Design review of an antibody Fv against ribosome-binding factor A

The target was ribosome-binding factor A from Candidatus Hakubella thermalkaliphila, possibly a single domain of it: MVRVKSIRVQRLEETIKEELSQLLHQKIKDPRIGFVTITDVELSPDLRRAVIFITIMGDDEEKEKTMAGLKSALGFLRGELDQRLKLKCSPALEFNLDRSIDKGLRIASLLKEIDRE

The starting design was this pair of heavy and light variable domains: VH: DVQLQESGPSLVKPSQTLSLTCSVTGDSFSGNIWSWIRKFPGNRLEYMGYVDYGGNTFYNPSLKSRISITRDTSKNQYYLDLNSVTTEDTATYYCANRNLFYWGQGTLVTVSA VL: DIVLTQSPATLSVTPGNSVSLSCRASQSVLSLLHWYQQKSHESPRLLIKYGSTRESGIPSRFRGRGRGTRFRLSINSVETEDFGMYFCQQSNSPLATFGGGTKLEIK

Predicted starting complex, target first:
Amino acid sequence: MVRVKSIRVQRLEETIKEELSQLLHQKIKDPRIGFVTITDVELSPDLRRAVIFITIMGDDEEKEKTMAGLKSALGFLRGELDQRLKLKCSPALEFNLDRSIDKGLRIASLLKEIDRE
Amino acid sequence: DVQLQESGPSLVKPSQTLSLTCSVTGDSFSGNIWSWIRKFPGNRLEYMGYVDYGGNTFYNPSLKSRISITRDTSKNQYYLDLNSVTTEDTATYYCANRNLFYWGQGTLVTVSA
Amino acid sequence: DIVLTQSPATLSVTPGNSVSLSCRASQSVLSLLHWYQQKSHESPRLLIKYGSTRESGIPSRFRGRGRGTRFRLSINSVETEDFGMYFCQQSNSPLATFGGGTKLEIK
């Protein structure tokens, strides 16, 4: 469900999305991490946590290696983000796969179930 | 710093394989992802593909059955093979890193009977 | 594929005047849009990375701005060394794509 957000929160989410996409493109040197695209960022209401939705090129094995590499890089990414946003304490980061393309048929099936109520 | 230098033949006949070498000097060959790009007459640039640390590749779908990119870490080199060339493959070929911030000088390859 | 459309195709300018080049993406590339200069018989030279970050050694008369789908490269007080081709390039997909270029030429 889409949550109604203030313009201030929406702008911060977009800024995080842009700055993290640059960090992933420019500074990640972990060989486990493949090509990653950030599709969305969702901040918690208290602004202490950010869920970063991503797509990863490749099969399930390559996706798992990339997720493991991103998980091990969380501290580095958070530290770099702090510097770019000029924050003392940026939100804690969590990466989640955005599987919306792979789930197109499942979404259609779920919509049929909803129509029956 | 990273320096890249393309080498290979400047003339290839149609139906043959175009083979180029990129020699990489400077830091961290094995720790990077390496690309090939070409520029056609008329200034159109086309990204051809890359090879990563483990030898995995990504290829432009327009080239997918004709292209092979490989690497040799012991020589700090990576290679382009483009099969079954036509005159439409005449271009200046560049090697570069994955993010395209470092480019070689380019080498013109002409495909002509 | 993410299509990058550059305009105008050719810009004629007298040295000392300022110009602005446009690059439009068919879908959002966030800020992952880069600008290159290419002179005859040379390799592309990176000018601006990530929409607005000037590469080391690039004169301050070059400025990039934009995000998402619309980007501009400005050159204040064009110098004779600035004439040549200018390309935008996006890196928000595994398949990098380039604009068709803008030729900057002396008027």

The site spanned a helical stretch of the target from Lys17 to Lys27, the loop through Pro31 and Phe35, a strand carrying Thr37 and Ile38, and nearby Met57 and Glu62. Binder residues are always marked heavy or light and numbered sequentially along each chain; unmarked residues are the target's. Every structure and outcome here was computed, and none was measured in a laboratory.

At the start, light Leu30, Ser31, Leu32, Tyr50, Arg67 and Ser91 lay along the helix, and light Pro94 rested on Phe35 and Met57. Heavy Tyr53 touched Pro31, heavy Phe58 met Met57, heavy Arg98 met Phe35, and heavy Asn99 met His25.

The first variant changed heavy glycine 31 to glutamate and light leucine 95 to phenylalanine, and the modeled complex suggested tighter binding than at the start. Neither old residue had a steady contact. Heavy Glu31 only grazed Lys29, where opposite charges may have helped, and light Phe95 stayed clear of the target, so the contacts explained little. Both changes were kept.

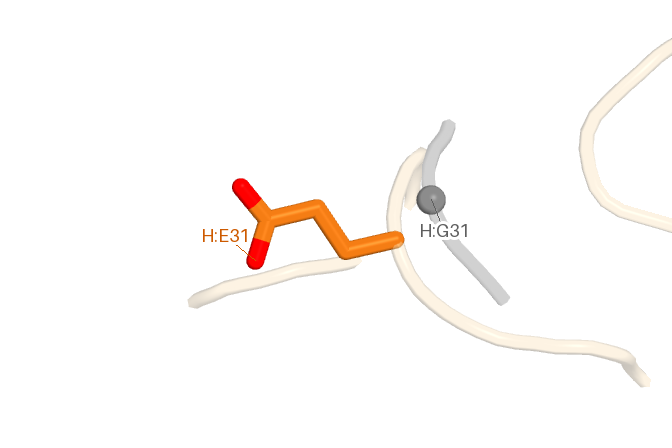
Heavy glycine 31 to glutamate, with no target residue near enough to draw; close-ups show old side chains in gray, new ones in orange and target residues in blue. Each close-up shows one of several predicted models, with close polar atoms joined by dashes; the description keeps to bonds found in a majority of the models.

Changing heavy isoleucine 33 to tryptophan, heavy aspartate 52 to arginine and heavy asparagine 99 to arginine was predicted to be favorable against the best design so far. Heavy positions 33 and 52 had made no steady contact. Now heavy Trp33 lay against Gly34 and Phe35, while heavy Arg52 formed a salt bridge with Glu62 and hydrogen-bonded to the backbone of Pro31 and Arg32. Heavy Arg99 stayed on His25 and reached the Gln26 backbone, despite the like charge of Lys29 nearby. A broad ring and long hydrogen-bond donors plausibly suited this exposed stretch of backbone. All three changes were carried forward.

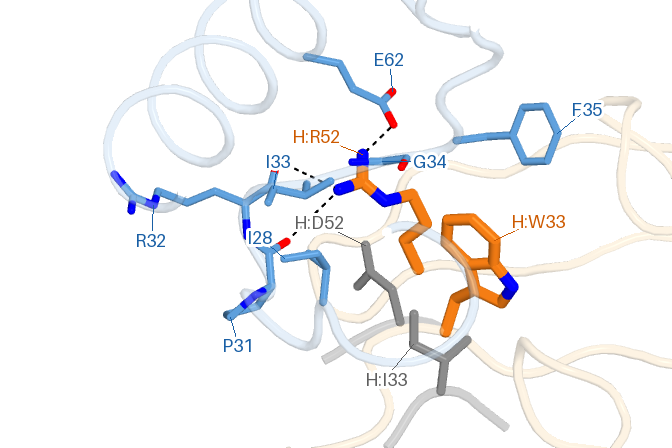
Heavy aspartate 52 to arginine and heavy isoleucine 33 to tryptophan, beside Pro31, Arg32, Gly34, Phe35 and Glu62.

Light tyrosine 50 to tryptophan with light asparagine 92 to leucine left the binder far less sticky in the prediction, and was dropped. Light Tyr50, in CDR-L2, had rested on Gln22, His25 and Gln26 and hydrogen-bonded to His25 and the Gln26 backbone, whereas light Asn92 had only brushed Phe35 and Thr37. The variant could not be placed reliably on the target. Trading the tyrosine for a bulkier ring without a hydroxyl was the likelier cause.

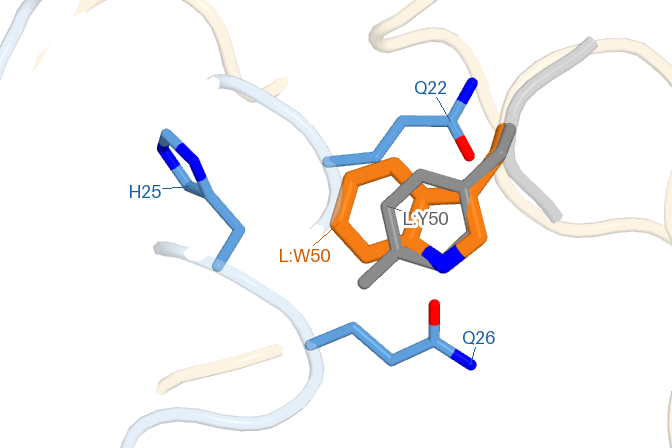
Light tyrosine 50 to tryptophan, with Gln22, His25 and Gln26.

With heavy arginine 98 to glycine, light serine 31 to threonine and light serine 91 to asparagine, the model suggested much looser binding, and none was kept. Light Thr31 preserved the hydrogen bond to Gln22, and light Asn91 preserved the bonding and packing at His25. Heavy Gly98 lost the arginine's bond to the His25 backbone, and neighboring heavy Arg99 lost its bond to Gln26. Glycine may have made CDR-H3 too flexible, though it was not tried alone.

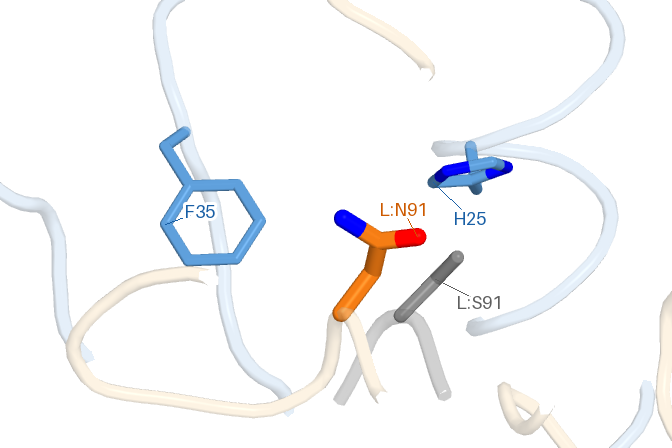
Light serine 91 to asparagine, with His25 and Phe35.

Heavy tryptophan 33 to serine, heavy phenylalanine 58 to asparagine and light leucine 30 to glycine were together predicted to be strongly unfavorable, and were discarded. The old side chains had covered Gly34 and Phe35, Met57, and Lys17 and Glu18, respectively. No dependable pose remained, probably because so much nonpolar packing was removed at once.

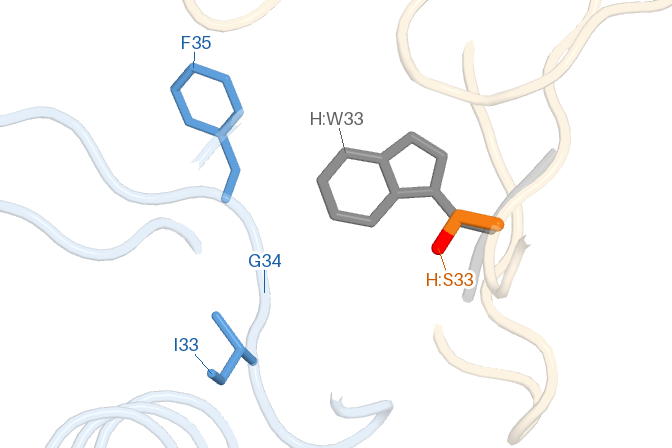
Heavy tryptophan 33 to serine, laid onto the earlier design's pose beside Ile33, Gly34 and Phe35.

Light asparagine 92 to arginine, made alone, rendered the binder stickier in the prediction and was adopted. Where the asparagine in CDR-L3 had skimmed Phe35 and Thr37, light Arg92 hydrogen-bonded to Thr37 through its own backbone and also bonded to the backbone of Ile38. Engaging this strand apparently outweighed both the like charge of Lys17 and the loss of a hydrogen bond from heavy Asn56 to Glu62.

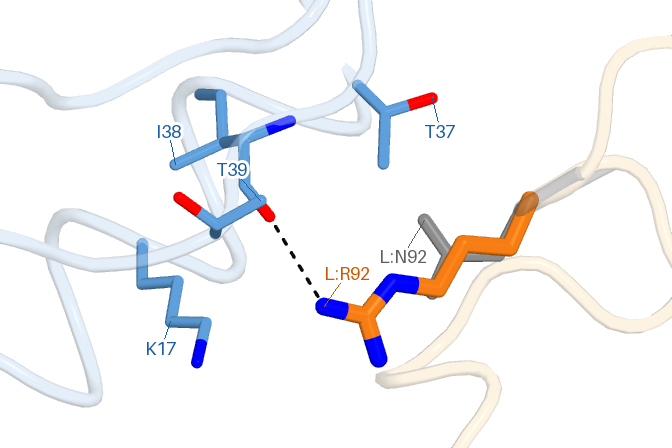
Light asparagine 92 to arginine, with Lys17, Thr37, Ile38 and Thr39.

For light leucine 30 to isoleucine, light tyrosine 50 to asparagine and light arginine 92 to glycine, the modeled complex suggested far weaker binding than for the best design so far. These positions had held Lys17, the patch around His25, and the strand. With all three altered, the binder's position was uncertain and no single loss could be blamed. The variant was set aside.

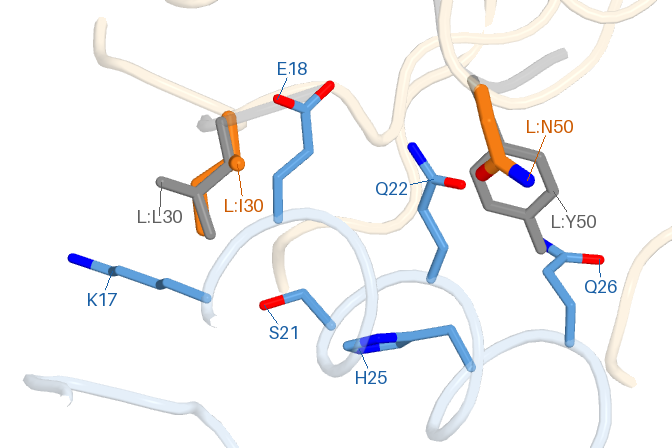
Light tyrosine 50 to asparagine and light leucine 30 to isoleucine, along the helix from Lys17 to Gln26.

Heavy threonine 57 to valine with light leucine 30 to glycine was computed to be highly unfavorable and was not retained. Heavy position 57 had no steady contact before or after, while light Gly30 gave up the leucine's packing on Lys17. This pointed toward the leucine, which can cover the hydrocarbon stem of a lysine and restrains CDR-L1 more than glycine does.

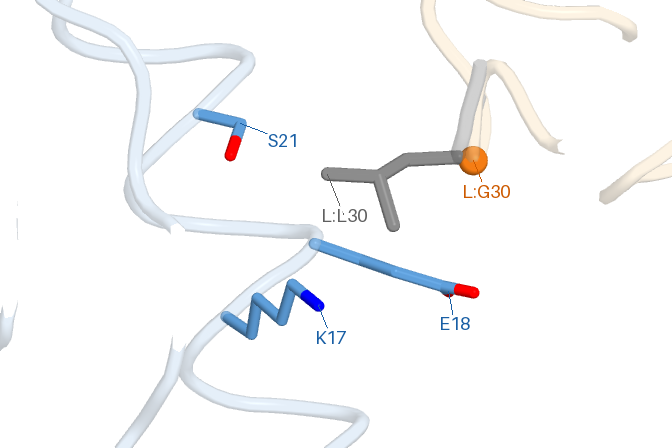
Light leucine 30 to glycine, with Lys17, Glu18 and Ser21.

Heavy phenylalanine 58 to methionine, light tyrosine 50 to leucine and light proline 94 to threonine made the modeled binder much less sticky, and were left behind. Heavy Phe58 and light Pro94 had shared Met57, with the proline also on Phe35, and light Tyr50 had held the helix. The model found no convincing placement. More flexible side chains may have fitted these surfaces less well than the rigid rings.

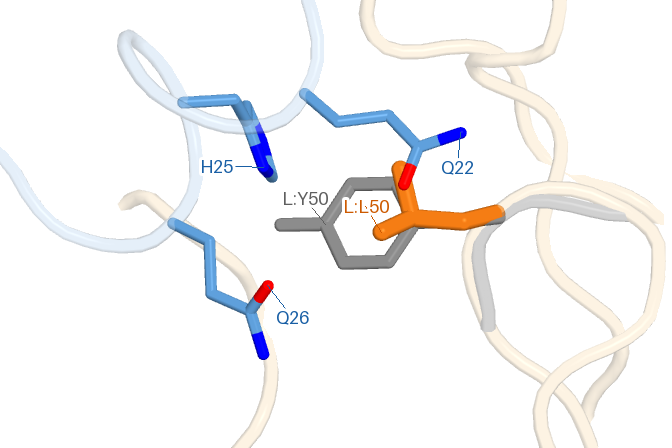
Light tyrosine 50 to leucine, laid onto the earlier design's pose beside Gln22, His25 and Gln26.

With light leucine 30 to glycine and light arginine 92 to tyrosine, the model suggested a large loss of binding, and the best design so far stood. Light Tyr92 kept the backbone bond to Thr37 and packed against it, but lost the bond to Ile38. The packing on Lys17 vanished again. Since light Gly30 had already appeared in poorly predicted variants, the tyrosine's own effect stayed unclear.

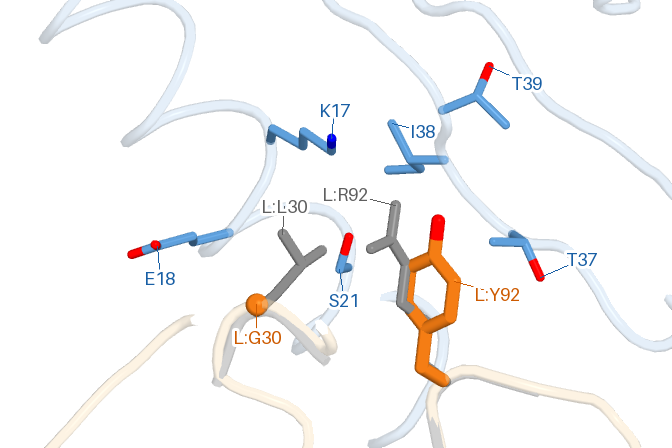
Light arginine 92 to tyrosine and light leucine 30 to glycine, with Lys17, Glu18, Thr37 and Ile38.

Heavy arginine 52 to lysine with light serine 93 to tryptophan had essentially no predicted effect and was not taken up. Heavy Lys52, in CDR-H2, kept the salt bridge to Glu62 but lost the bond to the Pro31 backbone. Light Trp93 packed on Thr37, where the serine had only grazed Phe35. Either the positive charge was what mattered most at heavy 52, or a loss and a gain canceled.

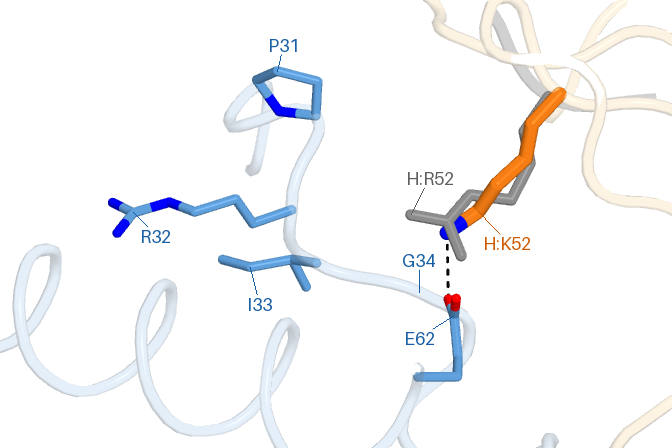
Heavy arginine 52 to lysine, with Pro31, Arg32, Gly34 and Glu62.

Returning heavy arginine 52 to aspartate and heavy arginine 99 to asparagine left the binder far less sticky in the model, so both arginines stayed. Heavy Asp52 put a negative charge beside Glu62 in place of the salt bridge. Heavy Asn99 scarcely reached His25 and lost Gln26, and the pose shifted. Heavy Trp33 was still present, so it apparently could not make up for the pair.

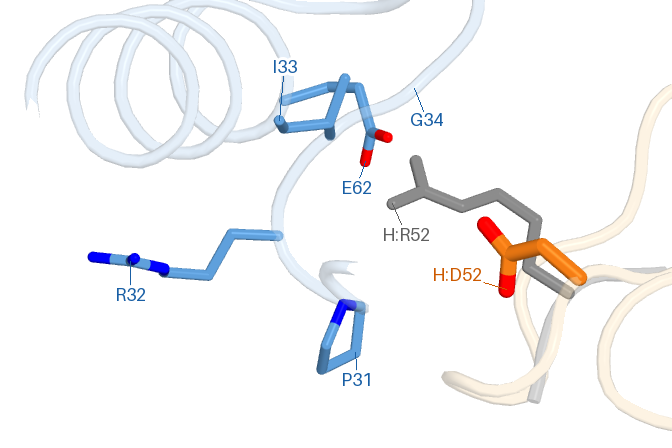
Heavy arginine 52 to aspartate, with Pro31, Arg32, Gly34 and Glu62.

For light leucine 30 to methionine, light leucine 32 to valine and light tyrosine 50 to phenylalanine, the modeled complex suggested much looser binding, and the changes were dropped. The leucines had lain on Lys17, Ser21 and Gln22, and the tyrosine had hydrogen-bonded to His25. Although each change was conservative, no trustworthy pose emerged. The helix may demand an exact fit, the tyrosine hydroxyl, or both.

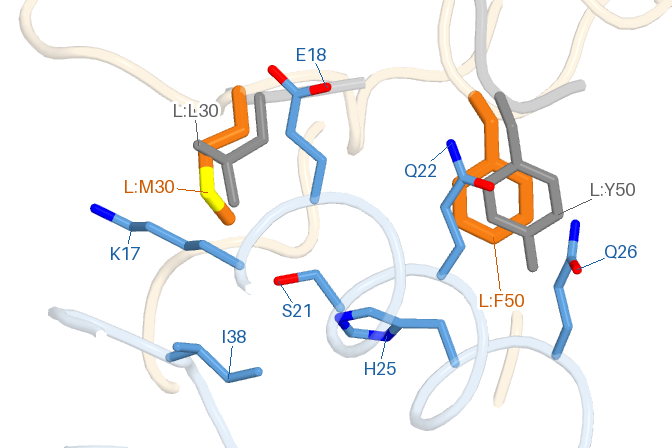
Light tyrosine 50 to phenylalanine and light leucine 30 to methionine, along the helix from Lys17 to Gln26.

Heavy glycine 55 to aspartate with light serine 93 to valine was predicted to be favorable, and both were carried forward. Heavy position 55 made no steady contact in either form, and light Val93 only brushed Phe35 and Thr37, little more than the serine had done. Elsewhere, heavy Tyr53 settled on Pro31 and heavy Arg99 gained a bond to the His25 backbone, while heavy Asn32 lost one to Lys29. The benefit may have been indirect, as the changed residues' own contacts did not explain it.

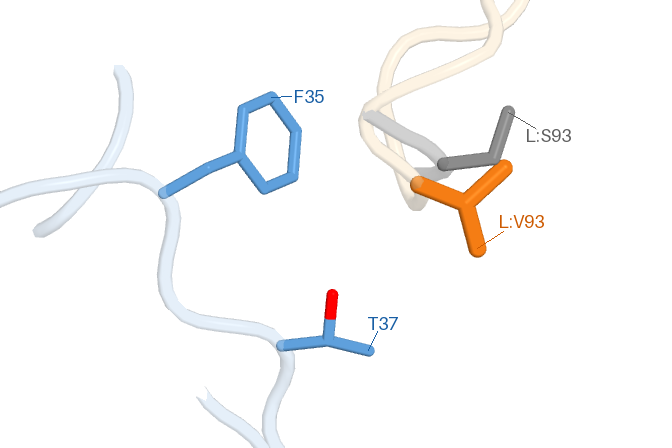
Light serine 93 to valine, with Phe35 and Thr37.

Heavy arginine 99 to lysine with light tyrosine 50 to arginine rendered the modeled binder much less sticky than the best design so far, and was rejected. Both old residues had engaged His25 and Gln26, so one patch was disturbed from both chains, and the pose became unreliable. Lysine lacks arginine's flat, branched donor group, but its share of the loss could not be separated.

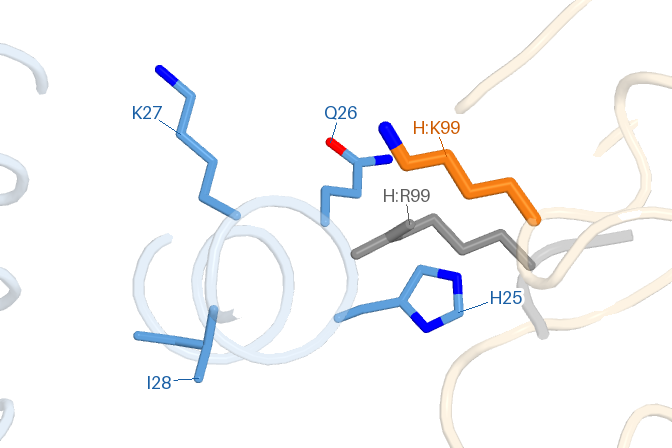
Heavy arginine 99 to lysine, with His25, Gln26, Lys27 and Ile28.

With heavy arginine 52 to tyrosine and light arginine 92 to serine, the model suggested far weaker binding, and neither was kept. Heavy Tyr52 offered Glu62 a neutral hydrogen bond instead of a salt bridge and lost the Pro31 backbone. Light Ser92 lost the bonds to the strand and only skimmed Phe35 and Thr37. The result fitted a preference for positive charge at heavy 52 and long reach at light 92.

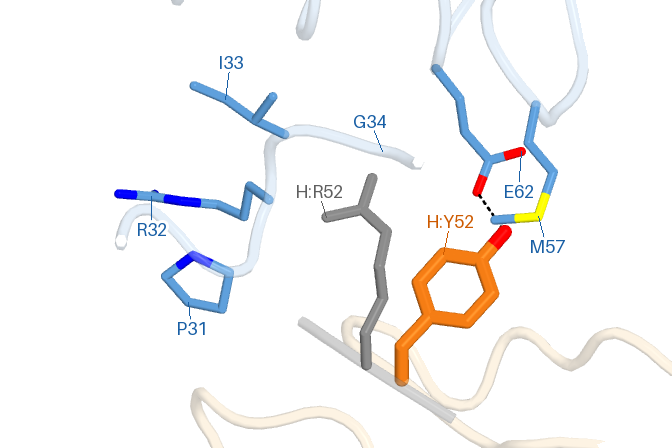
Heavy arginine 52 to tyrosine, with Pro31, Arg32, Met57 and Glu62.

Light serine 91 to lysine, on its own, was predicted to be unfavorable and was not adopted. The serine had packed against His25 and hydrogen-bonded to it, whereas the lysine lay on Phe35 instead. It was probably too long to serve His25, which the shorter asparagine had still managed earlier.

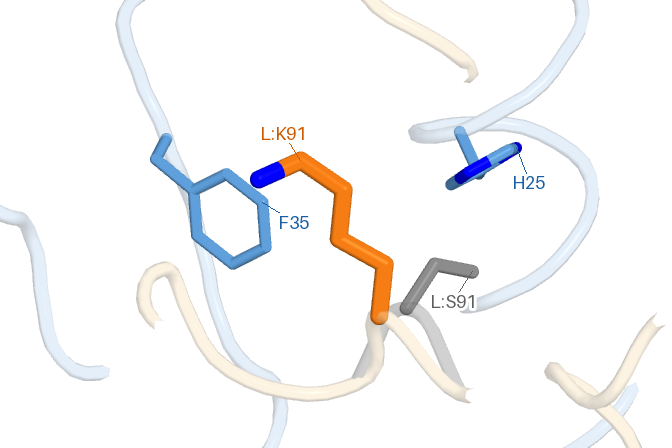
Light serine 91 to lysine, with His25 and Phe35.

Light tyrosine 50 to arginine, also alone, made the binder far less sticky in the prediction and was discarded. This change was enough to leave the model without a credible pose. Arginine can donate hydrogen bonds, but it apparently could not replace a rigid ring lying across Gln22, His25 and Gln26 while bonding to His25.

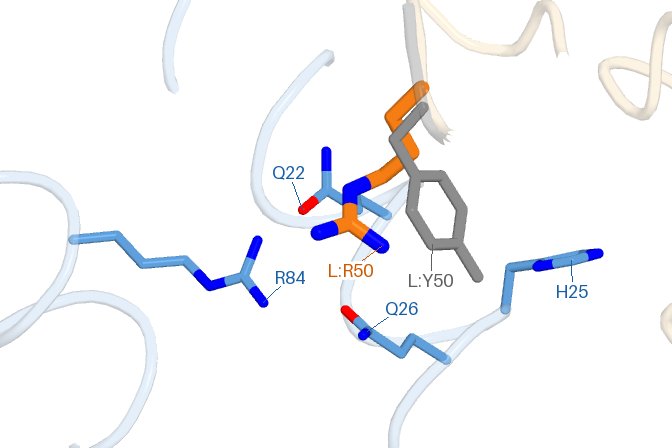
Light tyrosine 50 to arginine, laid onto the earlier design's pose beside Gln22, His25, Gln26 and Arg84.

The best design overall carried heavy Glu31, Trp33, Arg52, Asp55 and Arg99 with light Arg92, Val93 and Phe95. It had a confidently modeled interface and was predicted to bind far better than the start: VH: DVQLQESGPSLVKPSQTLSLTCSVTGDSFSENWWSWIRKFPGNRLEYMGYVRYGDNTFYNPSLKSRISITRDTSKNQYYLDLNSVTTEDTATYYCANRRLFYWGQGTLVTVSA VL: DIVLTQSPATLSVTPGNSVSLSCRASQSVLSLLHWYQQKSHESPRLLIKYGSTRESGIPSRFRGRGRGTRFRLSINSVETEDFGMYFCQQSRVPFATFGGGTKLEIK

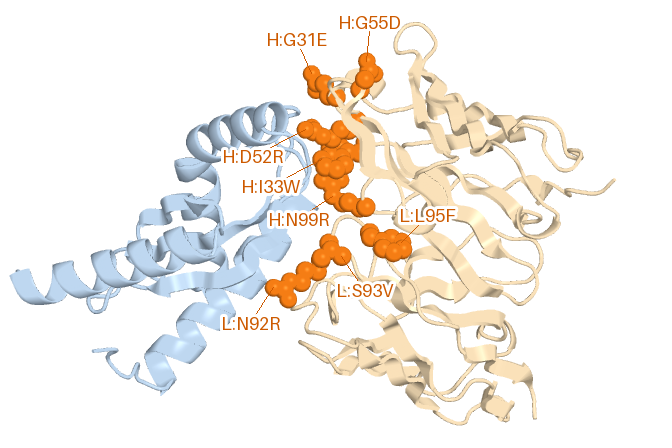
The whole final complex, with the target in pale blue, the binder in pale orange and the side chains that differ from the start as orange spheres.

On the helix, the predictions favored surrounding His25 with tyrosine at light 50, a small hydrogen-bonding residue at light 91, and arginine at heavy 99 reaching the backbone of His25 and Gln26. They also favored keeping leucine at light 30 over Lys17. Light Ser31, Leu32 and Arg67 completed that face at Gln22, Ser21 and Glu18.

Beyond the helix, the predictions favored a positive side chain at heavy 52 for Glu62, and arginine at light 92 for the strand at Thr37 and Ile38. Rings at heavy 33, heavy 58 and light 94 covered Gly34, Phe35 and Met57, though their support came only from combined changes.

The predictions argued against replacing light Tyr50, since every variant that did so lost a reliable pose, and against lysine at light 91. With less certainty, because other changes came along, they also argued against glycine at light 30 or heavy 98, an acidic or neutral residue at heavy 52, and short side chains at light 92.